A phenylalanine at the very end of the target sequence stood out at this site, surrounded by hydrophobic side chains of the starting nanobody. The target was a thioredoxin-like fold domain-containing protein from Deferribacterales. All structures and outcomes here were computed predictions, and none was checked by experiment.

Target sequence: MVHIEVFYNGNVDRETPDIVENIKYKFGKNVNVKLYDTNETAIPEKYGIINPPVVVIDGKKVIKLSGKDSLEEIVTKAIF

Starting nanobody: EVQLVESGGGVVQPGRSLRLSCAASGFTLSNHEMHWVRQAPGKGLEWIGNIEDDGSLLYNPSLKSLVTISRDDSTNTLYLQMNSLRAEDTAIYYCARLDFKRGEGVTIYWGKGTLVTVSS

Here is the predicted structure of the unmutated complex.
Amino acid sequence: MVHIEVFYNGNVDRETPDIVENIKYKFGKNVNVKLYDTNETAIPEKYGIINPPVVVIDGKKVIKLSGKDSLEEIVTKAIF
Amino acid sequence: EVQLVESGGGVVQPGRSLRLSCAASGFTLSNHEMHWVRQAPGKGLEWIGNIEDDGSLLYNPSLKSLVTISRDDSTNTLYLQMNSLRAEDTAIYYCARLDFKRGEGVTIYWGKGTLVTVSS
Repeated sequence: MVHIEVFYNGNVDRETPDIVENIKYKFGKNVNVKLYDTNETAIPEKYGIINPPVVVIDGKKVIKLSGKDSLEEIVTKAIF
Repeated sequence: EVQLVESGGGVVQPGRSLRLSCAASGFTLSNHEMHWVRQAPGKGLEWIGNIEDDGSLLYNPSLKSLVTISRDDSTNTLYLQMNSLRAEDTAIYYCARLDFKRGEGVTIYWGKGTLVTVSS
């Protein structure tokens, strides 16, 4: 099982929650996804200073979602 | 019975291109999500990319510029085109069928693998 944390800015980002729901639906039991609005939950300092949206894989690998990156690509890669 | 048989591996020089084939039997390729995965000697599995039943393509971002996935429905065959090969591309290459079931997760049907060695 892959543990995924997604941090997004809920004031301006209306897409990330829907993308996360699609990931949960497709990958089912293979992933555990937690979604955090940075207006309510700060990104932990151990992940560095990174502008949302940010994906963290298994509490270690921190990936900035910017432009052309796809959450599905990141999750699919992580399953293997 | 689901069977996947890869072919086209072998020894190639750095900088060259190679196309791998995956012959599928026991199911219709275009009805399933098909993946390419590789394993370098002494390393874990590395996902290369996939083609969905509707033809949509998705790639590992670190490999995206070097690989192309396609399929031929008339021969029920999946392809992996690899360009500008490097020594680090030496690996056993597998095709795989991933079945996603609601509430159950993923089931993976693996091929036998084909060895690609990039060496001068």

Numbering ran sequentially along each chain, not by an antibody scheme. The phenylalanine, F80, lay against binder V37, L45, W47 and W110 from the framework and L98 from CDR3. CDR2 met the target helix bearing E72 and E73, while CDR3 followed the target from Y25 to N30. Each mutant was compared with its parent, the best design up to that point.

The E52Y mutant, altered in CDR2, looked like a better binder than the parent in the prediction. The glutamate had formed a salt bridge with target K26 but sat close to the like charge of target E72. Tyrosine gave up the bridge and hydrogen-bonded to E72, so relief of repulsion was a plausible cause. Binder H35 and I108 also reached target F80, and V106 replaced F100 against target F27. This became the parent.

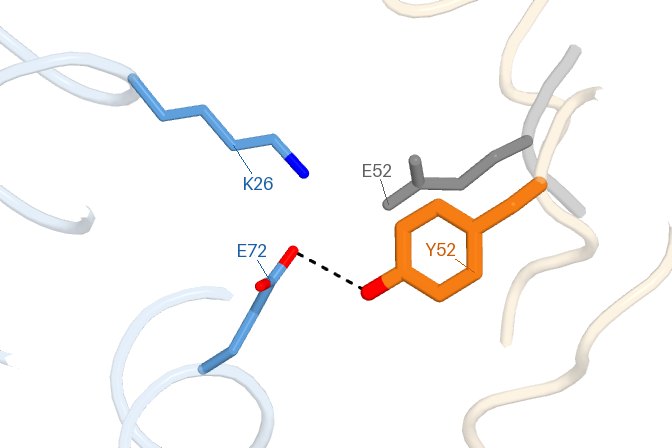
E52Y, with the old side chain in gray, the new one in orange, and target K26 and E72 in blue. Each close-up shows one of several predicted models, with close polar atoms joined by dashes; the description keeps to bonds found in a majority of the models.

What R102W in CDR3 did to predicted binding was essentially nothing. Arginine had rested on target Y25, and tryptophan covered both Y25 and K26. Small changes elsewhere went both ways, with binder F100 regaining target F27 and binder L58 leaving target D69. The parent was kept.

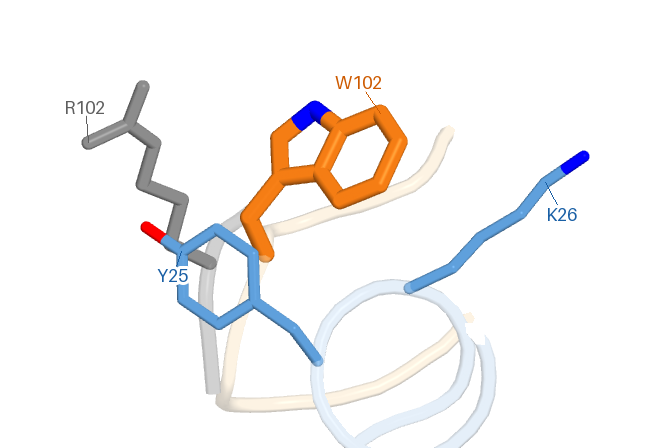
R102W beside target Y25 and K26.

Once L58V in CDR2 and R102K and I108Q in CDR3 were introduced, the predicted interaction weakened sharply. In the parent, L58 had lain across target D69, E72 and E73, R102 against Y25, and I108 against F80. The mutant could not be placed reliably, so its contacts were unknown. Shortening one hydrophobic side chain and making another polar may have cost packing. All three were dropped.

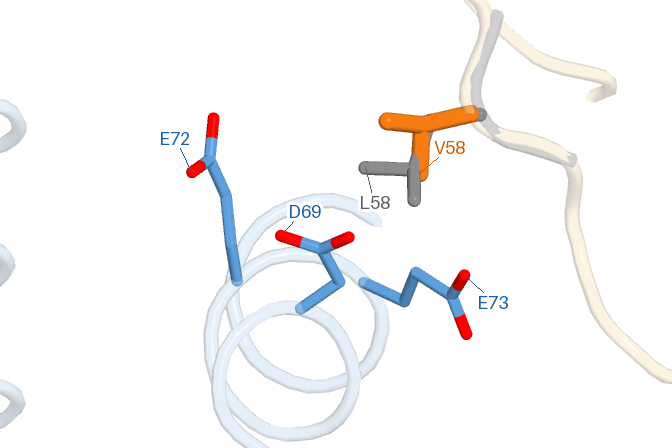
L58V with target D69, E72 and E73.

Introduced into the parent's CDR3, F100W produced no net change in predicted binding. Both rings leaned on target K26, and the larger indole found no additional partner. Phenylalanine stayed.

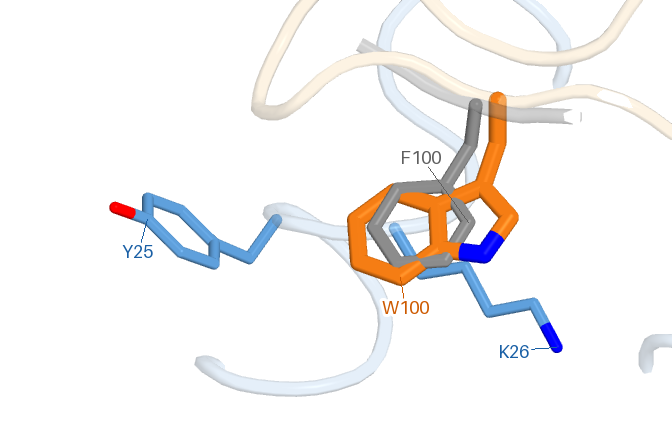
F100W near target Y25 and K26.

As I read the prediction, the CDR3 pair G105D and I108T was a loss for binding. G105 had brushed the target from K26 to N30, whereas aspartate grazed only K29 and N30. The smaller, more polar threonine lost isoleucine's contact with target F80, and binder H35 left that ring too. Thinner cover around F80 or a less flexible loop could have been responsible. Neither mutation was kept.

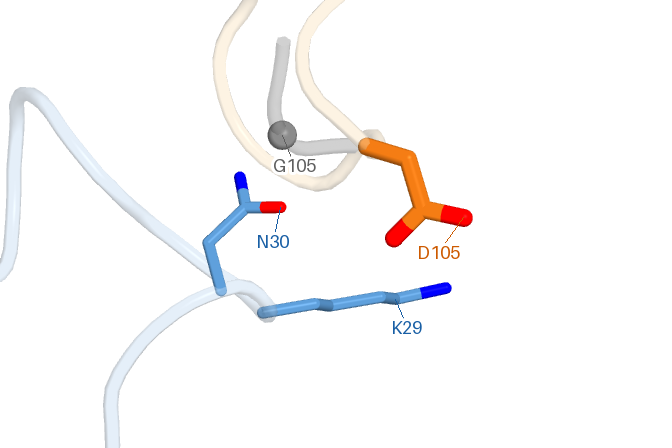
G105D with target K29 and N30, the old binder superimposed on the new pose.

In the model, Y52K with R102P rendered the binder stickier toward the target. Lysine replaced the hydrogen bond to target E72 with a salt bridge, at the price of sitting near the positive charge of target K26. Proline kept the contact with target Y25 and may have stiffened CDR3, where F100 picked up target F27 and V106 settled against target N30. The two contributions could not be separated here, and both mutations passed into the new parent.

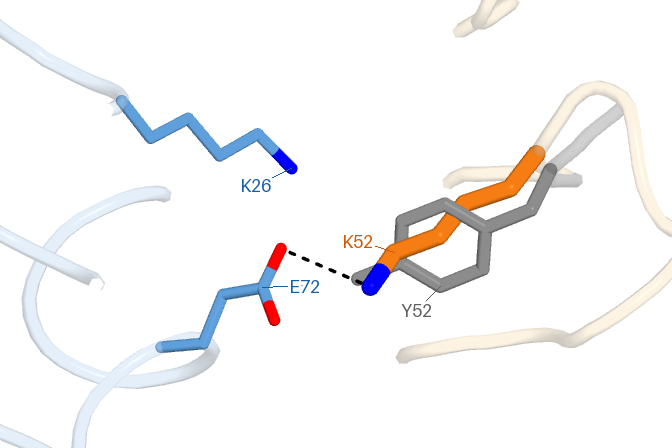
Y52K with target K26 and E72.

The mutant combining L29I in CDR1 with D53T and L57N in CDR2 looked like a better binder in the model. None of these positions touched the target steadily, before or after. The one new contact was a backbone hydrogen bond between binder Y59 and target E73. An indirect adjustment of CDR2 seemed possible, though the contacts did not show which mutation mattered. All three were carried forward.

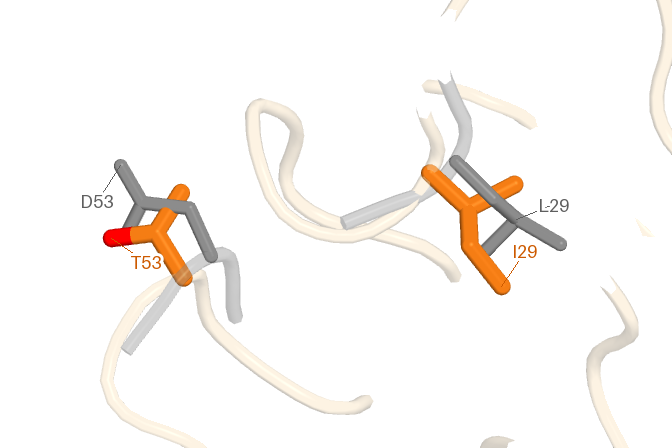
L29I and D53T, with no target residue near enough to draw.

What L98A, F100H and G105P together did to predicted binding was reduce it greatly. In the parent's CDR3, L98 had pressed on target F80 and F100 on target K26 and F27, while G105 skimmed target F27 through N30. No trustworthy pose emerged for the mutant. Lost hydrophobic surface and a backbone restricted by proline were both candidate explanations. The parent stood.

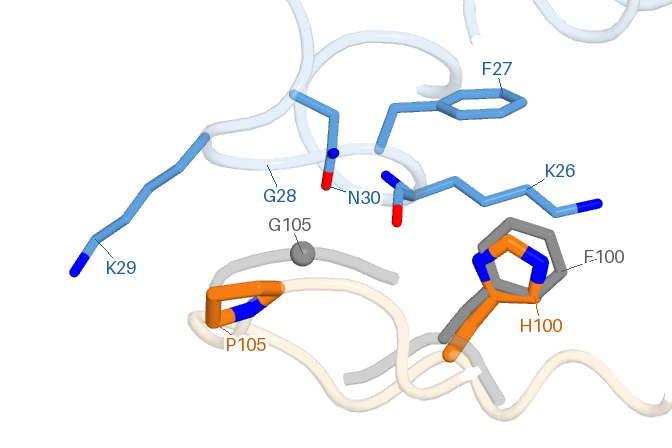
F100H and G105P with target K26 through N30, the mutant superimposed on the parent's pose.

Once K52Q and Y59F in CDR2 and P102L in CDR3 were introduced, the modelled interaction persisted at about the same strength. Glutamine only grazed target K26 and E72, shedding both the repulsion and the salt bridge. F59 kept the backbone hydrogen bond to target E73, which needed no hydroxyl, and leucine took proline's place on target Y25. A new bond between the backbones of binder E104 and target K29 may have offset any loss. The set was not adopted.

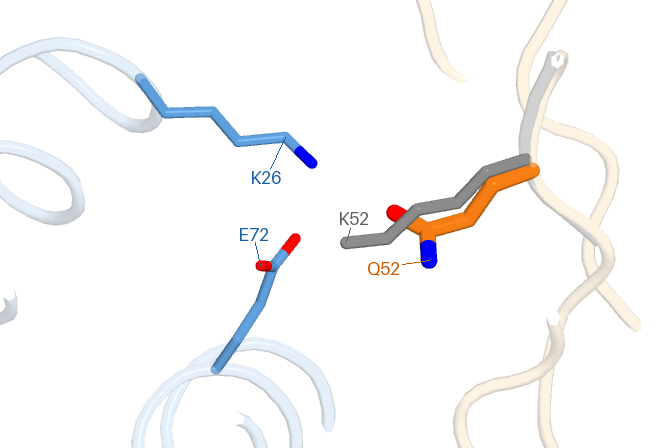
K52Q near target K26 and E72.

Introduced alone, G105N produced neither a gain nor a loss in predicted binding. Glycine's faint contacts with target F27 through N30 narrowed to K29 and N30. This CDR3 position evidently had room for asparagine but offered it no firm partner. Glycine was retained.

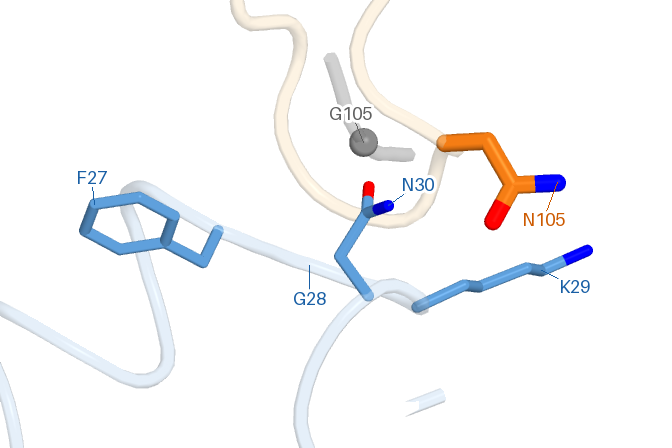
G105N alongside target F27, G28, K29 and N30.

To my eye, E33D, K52N and V106Y, one in each CDR, amounted to a large predicted loss. D33 preserved the salt bridge with target K26, but N52 lost the one with target E72. Tyrosine at 106 lay against target N30 and I79 without valine's backbone hydrogen bond to N30. Around target F80, binder H35 gained contact and L45 lost it. The added packing apparently did not repay the missing polar bonds, and the mutant was discarded.

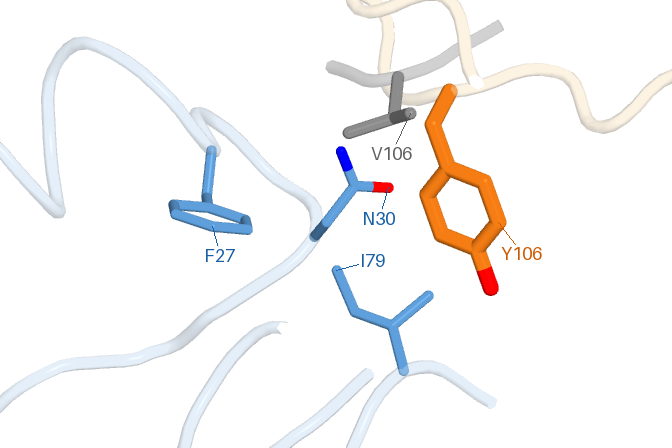
V106Y with target F27, N30 and I79.

In the model, K52Y alone rendered the binder much less sticky. The salt bridge to target E72 reverted to a hydrogen bond. Binder W47 and Y59 both lost their hold on target E73, and L45 left target F80. Tyrosine had beaten glutamate earlier but fell well short of lysine here, perhaps because its bulk disturbed the neighboring contacts as the charge pair disappeared. Lysine stayed.

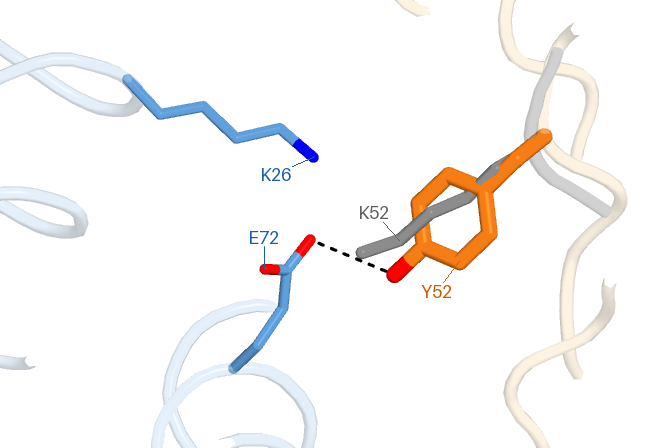
K52Y beside target K26 and E72.

The mutant carrying E33D, K52L and the CDR3 mutation G103L looked like a far worse binder in the prediction. D33 again paired with target K26, while L52 only skimmed target K26 and E72, a charged pair unlikely to suit leucine. Position 103 exchanged a hydrogen bond with the backbone of target Y25 for a backbone hydrogen bond to target K29, and binder L45 again left F80. No single mutation could be blamed, and none was kept.

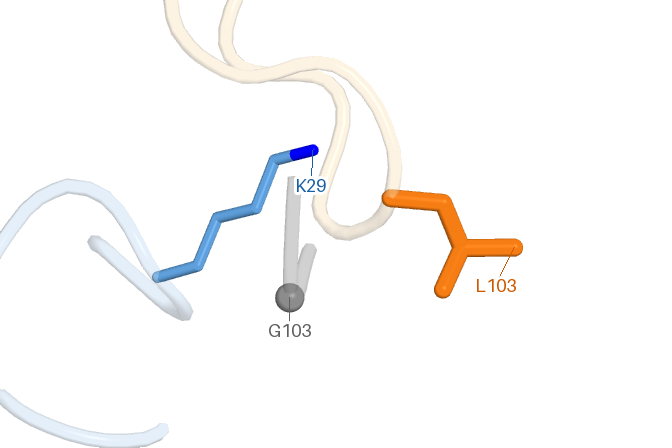
G103L with target K29, the old binder superimposed on the new pose.

What H32Y in CDR1 did together with K52Y was reduce predicted binding severely. Neither histidine nor tyrosine at 32 made a lasting target contact. Y52 once more traded the salt bridge with target E72 for a hydrogen bond, binder W47 and Y59 released target E73, and L58 lost target D69. The resemblance to K52Y alone suggested that position 52 accounted for the drop. The parent was unchanged.

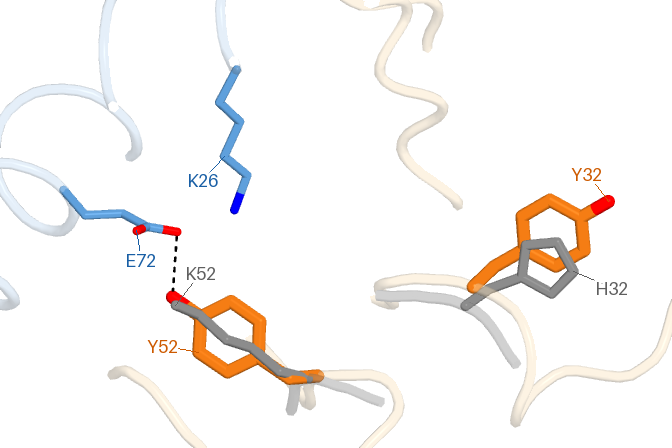
K52Y and H32Y with target K26 and E72.

Once H35G was introduced in CDR1, the predicted interaction strengthened. Histidine had only grazed target T76, and glycine made no steady contact. Binder L45 stopped packing against target F80, as did V106 against target N30, so the contacts did not explain the gain. Removing the ring may have eased crowding, but that was a guess. This mutant became the parent.

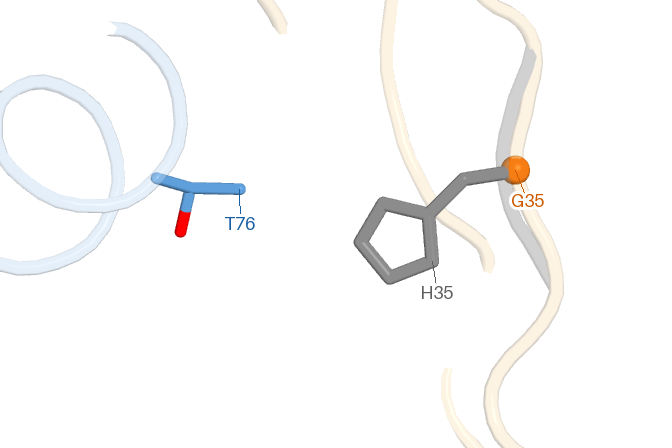
H35G near target T76.

Introduced into this new parent, K52Y produced a large loss in predicted binding. A hydrogen bond again replaced the salt bridge with target E72, and binder Y59 again lost its bond to target E73. This time L98 also came away from target F80. Any room freed at position 35 had apparently not rescued tyrosine, and lysine was kept.

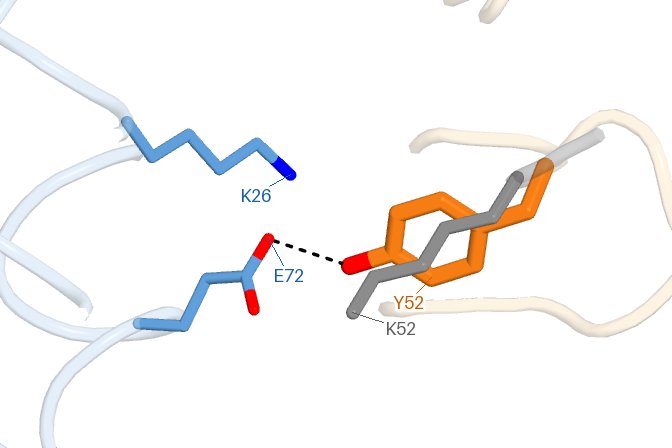
K52Y with target K26 and E72.

The way I saw it, E33R, L58F and E104A, spread over the three CDRs, were a heavy loss for predicted binding. E33 had paired with target K26, L58 had lain on target D69, E72 and E73, and E104 had brushed target G28 and K29. The mutant's placement was too uncertain to yield contacts. Arginine might have repelled K26, or phenylalanine might have crowded the helix. The set was dropped.

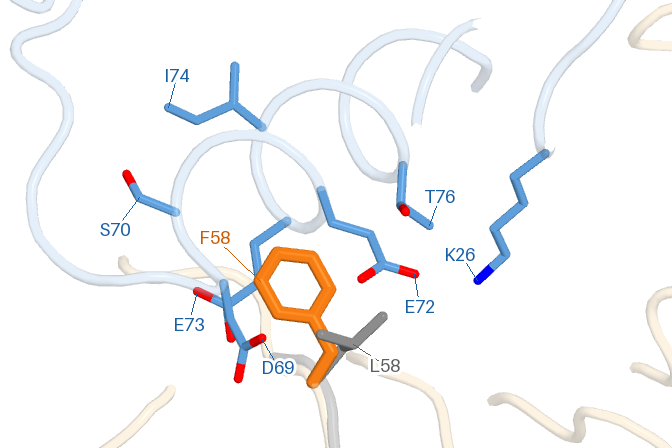
L58F with target K26, D69, E72, E73, T76 and their neighbors, the mutant superimposed on the parent's pose.

In the model, G103I with G105P rendered the binder less sticky. Both CDR3 glycines had lightly touched several residues around the target's G28 loop, whereas isoleucine grazed only K29 and proline only N30. Binder V106 lost its backbone hydrogen bond to target N30, suggesting that a more restricted CDR3 followed the loop less well. Both glycines stayed.

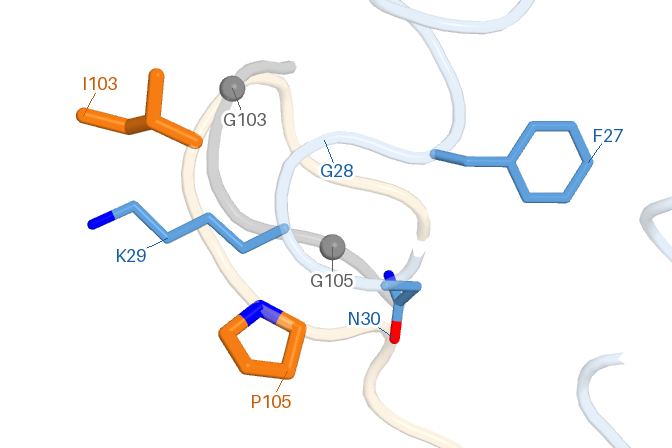
G105P and G103I alongside target F27, G28, K29 and N30.

The best design overall was the parent established by H35G. It differed from the start by L29I, H35G, E52K, D53T, L57N and R102P, and was predicted to bind far better, with a confidently modelled interface.

Final nanobody: EVQLVESGGGVVQPGRSLRLSCAASGFTISNHEMGWVRQAPGKGLEWIGNIKTDGSNLYNPSLKSLVTISRDDSTNTLYLQMNSLRAEDTAIYYCARLDFKPGEGVTIYWGKGTLVTVSS

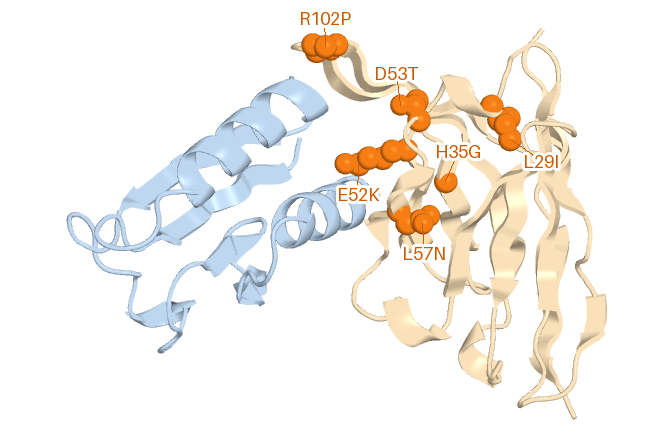
The whole final complex, with the target pale blue, the binder pale orange, and side chains that differ from the start as orange spheres.

Taken together, the predictions favored hydrophobic cover around target F80, supplied in the end by binder V37, W47, L98, I108 and W110. Mutants that shrank L98 or made I108 polar fared worse, though always alongside other mutations. At target K26 and E72, they favored complementary charges, with binder E33 facing the lysine and K52 facing the glutamate. Position 52 gave the clearest order: lysine over tyrosine, and tyrosine over glutamate. Glutamine was tolerated there in one combination, so the salt bridge did not appear indispensable. Along the target helix, the preferred design used binder W47, L58, N60 and P61 for packing, and held target E73 through a backbone hydrogen bond from Y59 and a salt bridge from K64.

In CDR3, the predictions accepted phenylalanine or tryptophan at 100 against target K26 and varied side chains at 102 against target Y25, with no reward for extra bulk. They favored keeping the backbone hydrogen bond from binder V106 to target N30 and, in CDR1, glycine over histidine at 35. On the weaker evidence of combined mutations, they argued against large hydrophobic residues at 103, proline or aspartate at 105, and replacing E33 or L58.